Substitutions in a nanobody designed against a bacterial toxin

The target is a bacterial toxin, or possibly one domain of it: MKFEWDEAKNSVLKKTRNVCFEDVLVAMSEDRLLDVVPHHNQERYAHQKLFIVKIRAYVYYVPFVEDDEKIFLKNIIPSRKYQKYYTQEKSNG

The starting nanobody, with both chains numbered sequentially rather than by an antibody scheme: EVQLLESGGGLVQPGGSLRLSCAASGRIDSNFALAWFRQAPGKERELVSEIDLDGGLYYADSVKGRFTISRDNSKNTLYLQMNSLKPEDTAVYYCNAEDYGTNPIKDYWGQGTLVTVSS

The predicted pose of the binder on its target:
Amino acid sequence: MKFEWDEAKNSVLKKTRNVCFEDVLVAMSEDRLLDVVPHHNQERYAHQKLFIVKIRAYVYYVPFVEDDEKIFLKNIIPSRKYQKYYTQEKSNG
Amino acid sequence: EVQLLESGGGLVQPGGSLRLSCAASGRIDSNFALAWFRQAPGKERELVSEIDLDGGLYYADSVKGRFTISRDNSKNTLYLQMNSLKPEDTAVYYCNAEDYGTNPIKDYWGQGTLVTVSS
């Protein structure tokens, strides 16, 4: 299974959000993949799923599509929903 | 710097509707996540709804199907349409803008507007 992405999009993410698709791969390899869920907008993105990952201090969702050979990463979006869900669990401990 | 000013709160009967507005001063660009939070007396502030950086919409389960978040970029204004209101929706509602284009990330909050759902 190969991971791919649009490098122009990756460059924009680096400039504007200080994250990149390589950060997602590192997070996965370091056991910081928190969940895999269906895309929350099934009317518009019915075939997409989300990786939920922690990168440094923040939680992001990463929309992706897959076929038998590859996973194509589409974006990296900070998520207060998932941030709260995972940090709320810890703050109660 | 961004300043947020909520309006539209008030007293309404169960089953009624209200539309909250949040006027923003300053620039709100594509690096902002916009949200409504609420806080009932004696409870923690909770996220009600959010428009994320990709235009994705989130609603808390307790309001799903009854509330609609939207924005008007030409008016620099965020809205929350609240229908089928219940007494448990009584709270101070806060507008929030979070700028992910800054380091560190910046949070902006309005002063809140009170919504009371009661006979």

All structures and effects described here are computed, and none has been measured in an experiment.

1. The first variant combines F32Y in CDR1 with G101R in CDR3. Phe32 has no steady contact with the toxin, and Gly101 only grazes the target's helical Thr16. The modelled interface improves, and this variant becomes the current lead. Tyr32 still makes no steady contact, whereas Arg101 packs against Thr16. That added packing is a plausible source of the gain, although the two substitutions are not separated.

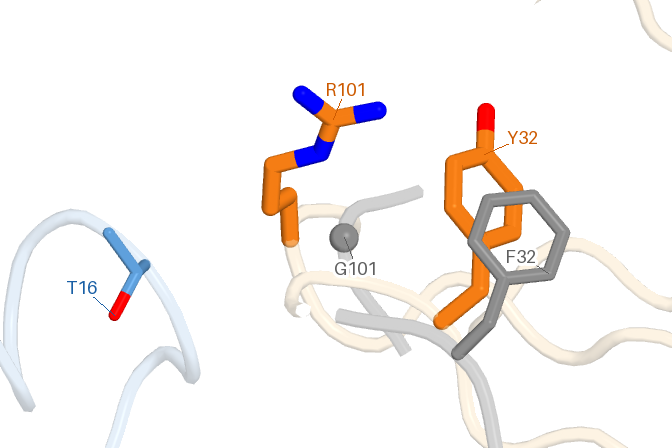
G101R and F32Y are shown with target Thr16, with old side chains in gray, new ones in orange and target residues in blue. Each close-up shows one of several predicted models, with close polar atoms joined by dashes; the text counts only contacts that most of the models share.

2. A33D in CDR1 is paired with L53I in CDR2. Ala33 hydrogen-bonds through its backbone to target Arg80, and Leu53 packs against target Arg17 and Pro78. Predicted binding is sharply reduced, and no reliable pose emerges. A buried charge at position 33 or a side chain branching closer to the backbone at 53 could each disturb the fit.

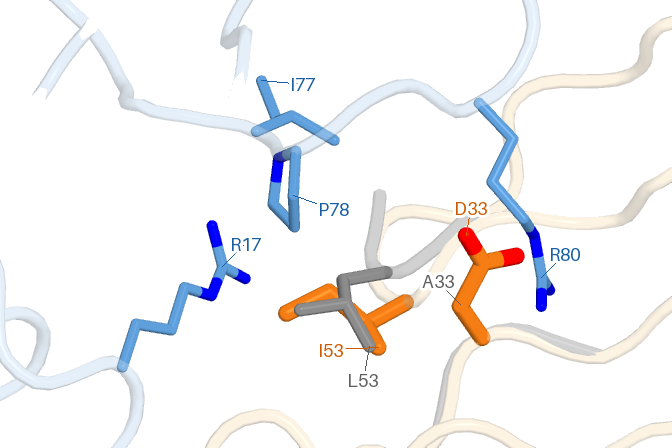
L53I and A33D are laid onto the earlier pose, near target Arg17, Ile77, Pro78 and Arg80.

3. The same positions receive A33S and L53Y, replacing the alanine beside target Arg80 and the leucine against Arg17 and Pro78. The modelled interface deteriorates severely, leaving the nanobody's placement uncertain. Serine adds only a hydroxyl, so the bulky tyrosine is perhaps the likelier cause, but neither is tested alone.

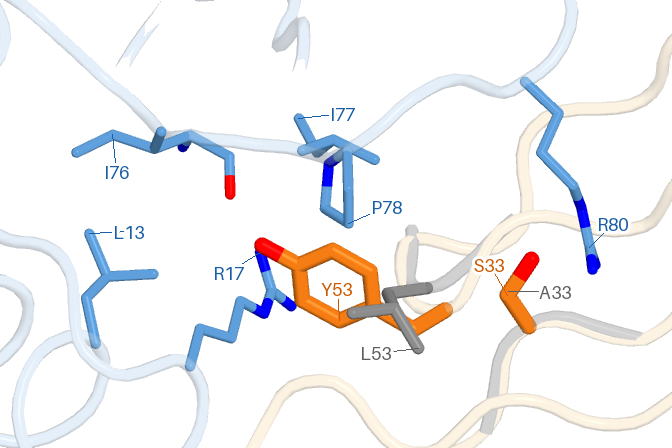
L53Y and A33S are overlaid on the earlier pose, with target residues including Arg17, Pro78 and Arg80.

4. L53Y is next combined with Y100V in CDR3. Leu53 and Tyr100 both rest on the target's loop residue Pro78, and Leu53 also meets Arg17. There is a large reduction in predicted binding, with no dependable model of the complex. Proline rings pack well with aliphatic and aromatic side chains, and reshaping both partners probably spoils this patch.

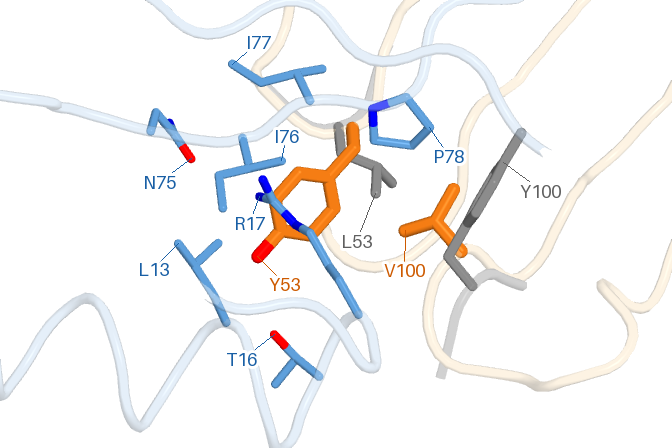
L53Y and Y100V are placed on the earlier pose, with target residues including Thr16, Arg17 and Pro78.

5. This variant carries D54I alone, in CDR2. In the current lead, Asp54 hydrogen-bonds to target Asn75 and packs against Ile77. The modelled interface deteriorates, and the pose becomes uncertain. Isoleucine cannot form that side-chain bond, and its branched shape may sit poorly in the CDR2 turn despite the hydrophobic neighbour on the target.

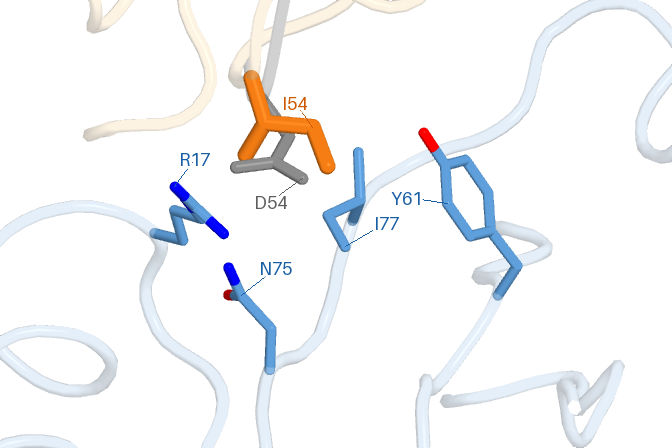
D54I is shown with target Arg17, Tyr61, Asn75 and Ile77.

6. D54G is combined with I105A in CDR3. Asp54 contacts target Asn75 and Ile77, while Ile105 packs against the target's strand residue Tyr58. Predicted binding is improved, and the variant becomes the current lead. Gly54 only brushes target Tyr61 and Ile77. Ala105 retains the packing on target Tyr58 and adds a backbone hydrogen bond to it. The nanobody's Tyr100 now packs on that tyrosine too, while Ala33 loses its bond to Arg80. Smaller residues may let the loops settle closer, though neither substitution can be credited alone. The bond to Asn75 proves dispensable here, which suggests that shape was the greater problem with Ile54.

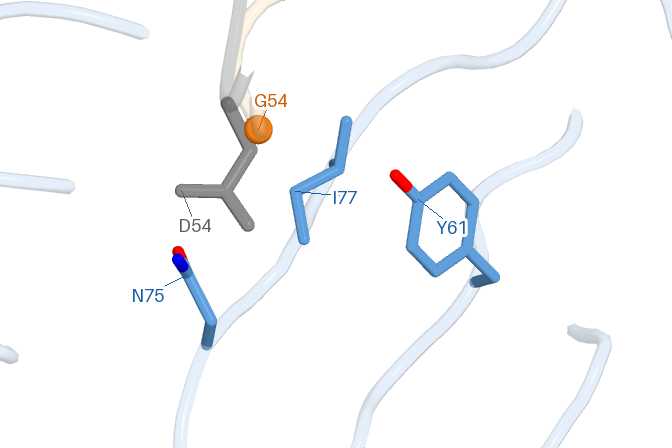
D54G is shown with target Tyr61, Asn75 and Ile77.

7. D52Y and L53M alter adjacent CDR2 residues. Asp52 hydrogen-bonds to target Tyr61 and packs on it and Ile77, and Leu53 lies against Arg17 and Pro78. The modelled interface deteriorates greatly, and no credible pose remains. A tyrosine ring may not fit where the short carboxylate meets the hydroxyl of Tyr61, and methionine may reproduce leucine's packing poorly.

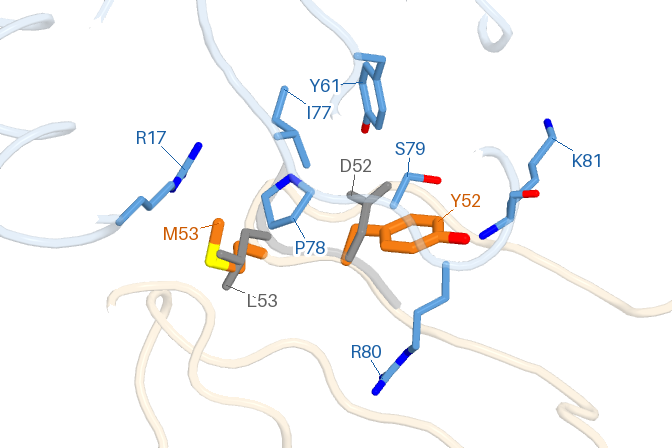
D52Y and L53M are laid onto the earlier pose, with target residues including Arg17, Tyr61, Ile77 and Pro78.

8. N31S in CDR1 accompanies R101T in CDR3. Asn31 lightly touches target Thr16, and Arg101 packs against it. Predicted binding is essentially unchanged, so the current lead is retained. Ser31 has no steady contact, while Thr101 packs on Thr16 and forms a backbone-to-backbone hydrogen bond with it. Position 101 therefore seems not to need a positive charge, although the two effects could offset each other.

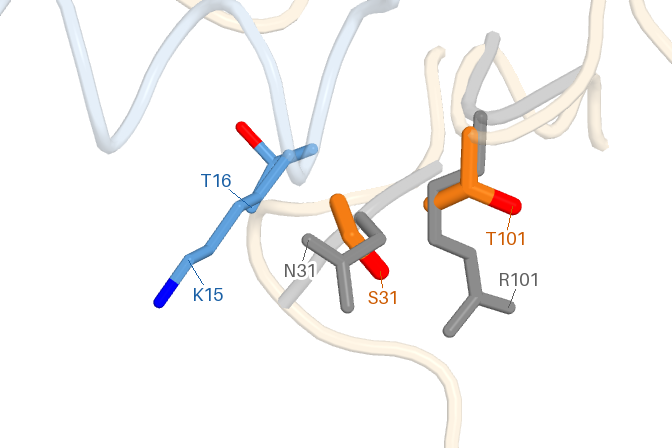
R101T and N31S are shown with target Lys15 and Thr16.

9. A35V in CDR1 is tested with L53D. Ala35 is at the margin of target Arg80, and Leu53 covers Arg17 and Pro78. A steep fall in predicted binding follows, and the complex cannot be modelled reliably. Aspartate might in principle pair with Arg17, but it gives up the nonpolar surface facing Pro78. Valine may also crowd Arg80.

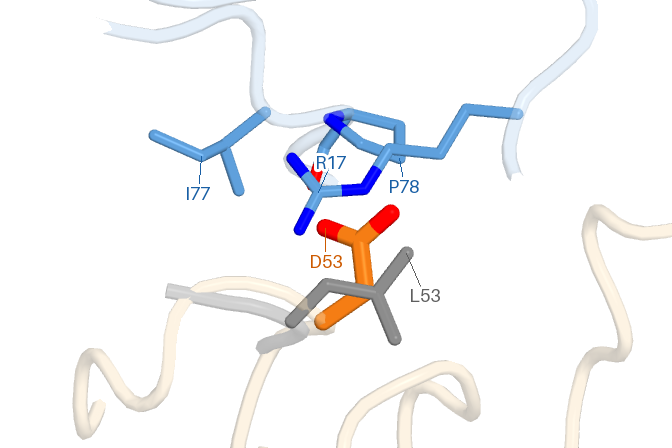
L53D is overlaid on the earlier pose, near target Arg17, Ile77 and Pro78.

10. This variant introduces D52F and Y58W, both in CDR2. Asp52 contacts target Tyr61 and Ile77, and the nanobody's own Tyr58 packs against the target's helical Lys81. The modelled interface is much poorer, with no settled pose. Phenylalanine cannot hydrogen-bond to Tyr61, and both replacements add bulk that the surface may not accommodate.

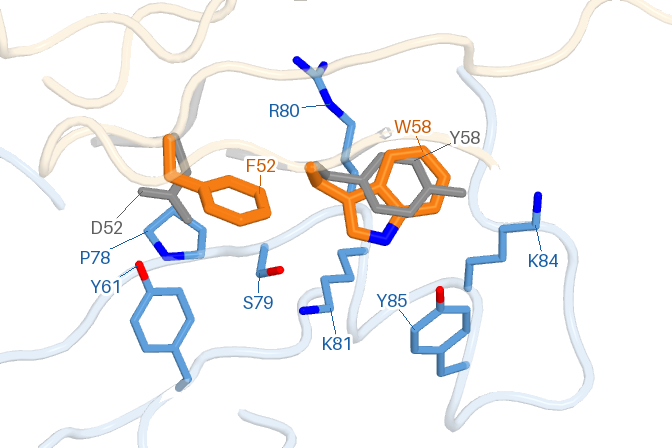
D52F and Y58W are placed on the earlier pose, with target residues including Tyr61, Arg80 and Lys81.

11. Y100P and N103F both fall in CDR3. Tyr100 spans target Tyr58 and Pro78, whereas Asn103 just reaches the target's loop residues Asn18 and Arg56. Predicted binding is strongly reduced, and the pose is unresolved. Proline removes the bridging ring and constrains the backbone, while phenylalanine puts a large nonpolar group at a polar edge. Either could be responsible.

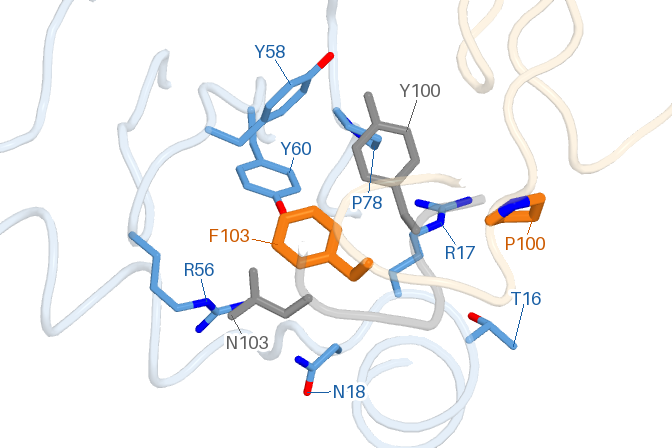
Y100P and N103F are shown with target residues including Asn18, Arg56, Tyr58 and Pro78.

12. N31V is paired with D52Y. Asn31 has only slight contact with target Thr16, while Asp52 bonds to Tyr61 and packs on Ile77. The modelled interface deteriorates markedly and yields no trustworthy pose. All three variants with an aromatic residue at 52 behave this way, which points to that position, although each carries a second substitution.

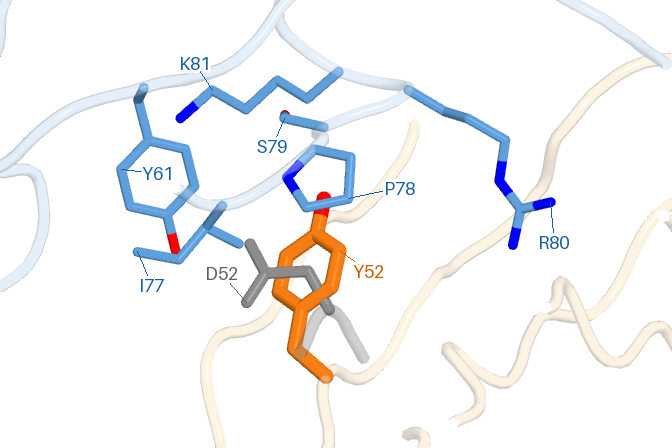
D52Y is laid onto the earlier pose, with target residues including Tyr61, Ile77 and Arg80.

13. N96Q and A105L each enlarge a CDR3 residue. Asn96 hydrogen-bonds to target Arg80, and Ala105 packs on and bonds to target Tyr58. Predicted binding drops a long way, with no reliable placement of the nanobody. Glutamine's extra methylene may move the amide out of position, and leucine may obstruct the close backbone approach to Tyr58.

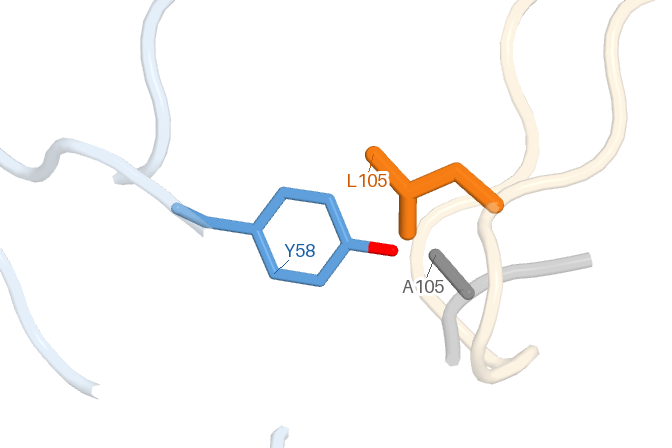
A105L is shown with target Tyr58.

14. The single substitution T102S removes a methyl group from a CDR3 residue that grazes target Asn18. The modelled interface deteriorates. Ser102 has no steady target contact, but so small a loss hardly explains the result. Threonine's branching may help hold the loop's shape.

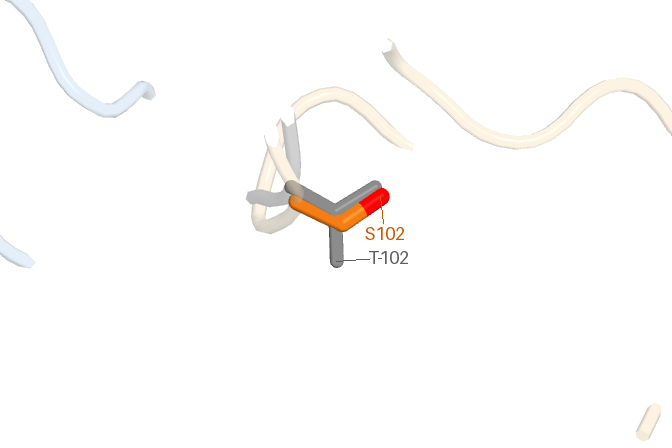
T102S is shown with no target residue close enough to be drawn.

15. P104V alone replaces a CDR3 proline that only skims target Tyr58. Predicted binding is greatly reduced, and no convincing pose is found. Because the direct contact is so slight, the proline probably acts by restricting the backbone, positioning Tyr100 and Ala105 against the target.

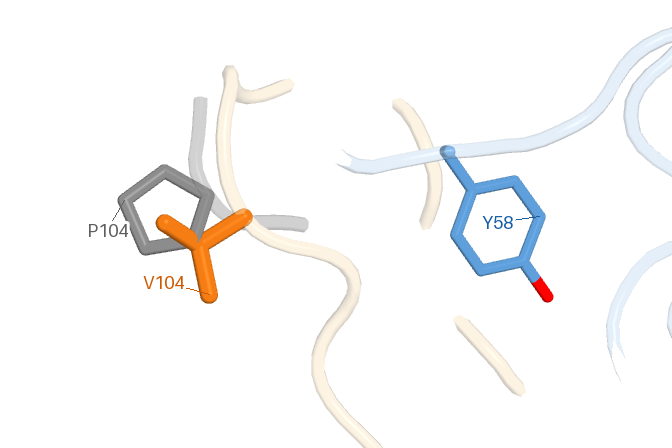
P104V is shown with target Tyr58.

16. A33V and A105S replace two alanines. Ala33 now only brushes target Arg80, while Ala105 packs on target Tyr58 and bonds to it through the backbone. The modelled interface suffers badly, and the pose is indeterminate. Valine may be too large near Arg80, or serine too polar against the aromatic ring.

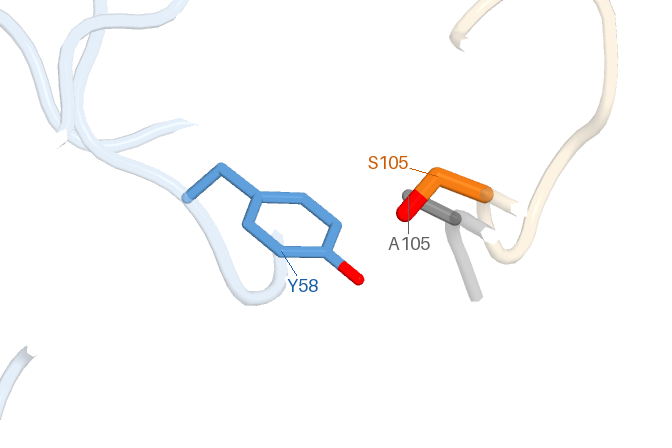
A105S is overlaid on the earlier pose, beside target Tyr58.

17. Y58M in the nanobody is combined with N96Q. The nanobody's Tyr58 lies against target Lys81, and Asn96 bonds to Arg80. Predicted binding is again much reduced, without a dependable pose. Methionine lacks the flat ring that suits a lysine side chain. However, N96Q also appears in variant 13 and could account for both losses.

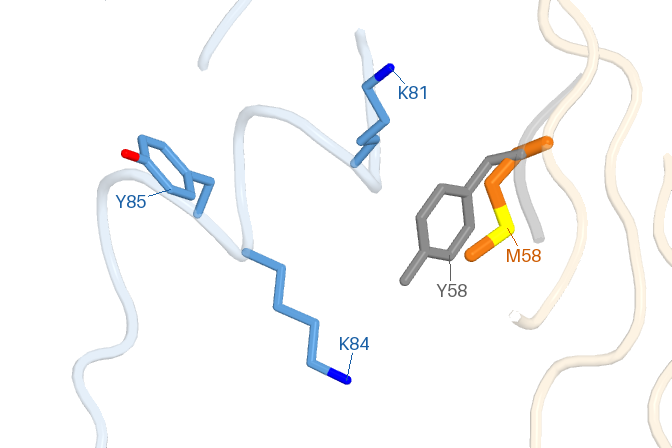
Y58M is shown with target Lys81, Lys84 and Tyr85.

18. E98R alone reverses a charge in CDR3. Glu98 packs against target Arg80 and forms a salt bridge with it. The modelled interface improves greatly, and this variant becomes the current lead. Arg98 still packs on Arg80, now with like charges close together, and Asn31 gains packing on target Thr16. These contacts do not readily explain so large a gain. Arginines can stack, and the salt bridges from the nanobody's Glu50 and Asp107 to Arg80 in this model may offset the repulsion.

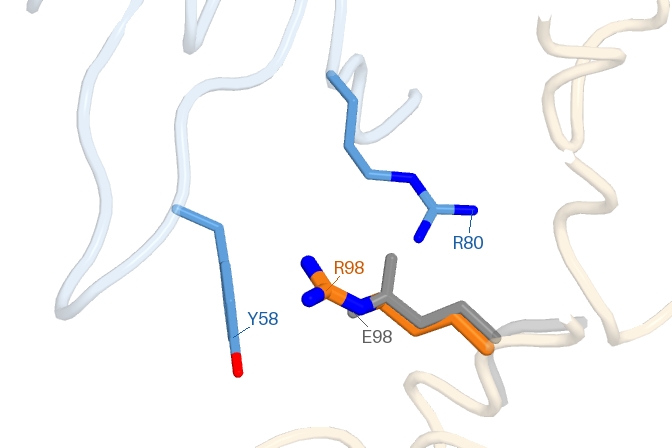
E98R is shown with target Tyr58 and Arg80.

The best design overall is variant 18, which carries F32Y, D54G, E98R, G101R and I105A. Its interface is modelled with confidence, and its predicted binding is far better than that of the starting nanobody.

Its sequence is: EVQLLESGGGLVQPGGSLRLSCAASGRIDSNYALAWFRQAPGKERELVSEIDLGGGLYYADSVKGRFTISRDNSKNTLYLQMNSLKPEDTAVYYCNARDYRTNPAKDYWGQGTLVTVSS

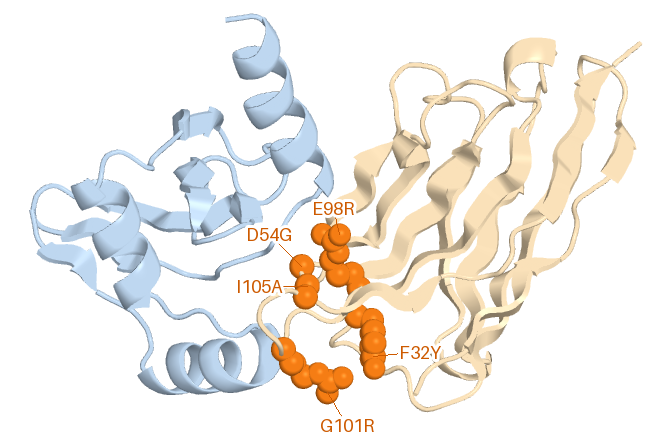
The final complex is shown with the target in pale blue, the nanobody in pale orange and the side chains that differ from the start as orange spheres.

The predictions favor a binder that surrounds target Arg80. The nanobody's Glu50 and Asp107 supply salt bridges, Asn96 a hydrogen bond, and framework Leu47 and Arg98 packing. Arginine is strongly preferred to glutamate at 98, so a further acid beside Arg80 is not necessarily helpful.

Around this centre, the models favor a short hydrogen-bond acceptor at 52 for target Tyr61, leucine at 53 for Arg17 and Pro78, and tyrosine at 58 for Lys81. Target Tyr58 is best served by the ring of Tyr100, which also covers Pro78, and by a small residue at 105. Glycine suits position 54, and either arginine or threonine at 101 can pack on target Thr16.

The predictions disfavor replacing Pro104 with valine, Thr102 with serine or Asp54 with isoleucine, even though the first two scarcely contact the toxin. They also argue against aromatic residues at 52, replacements of Leu53 or Tyr100, and larger side chains at 33, 35, 96 or 105, with less certainty because these changes appear only in pairs.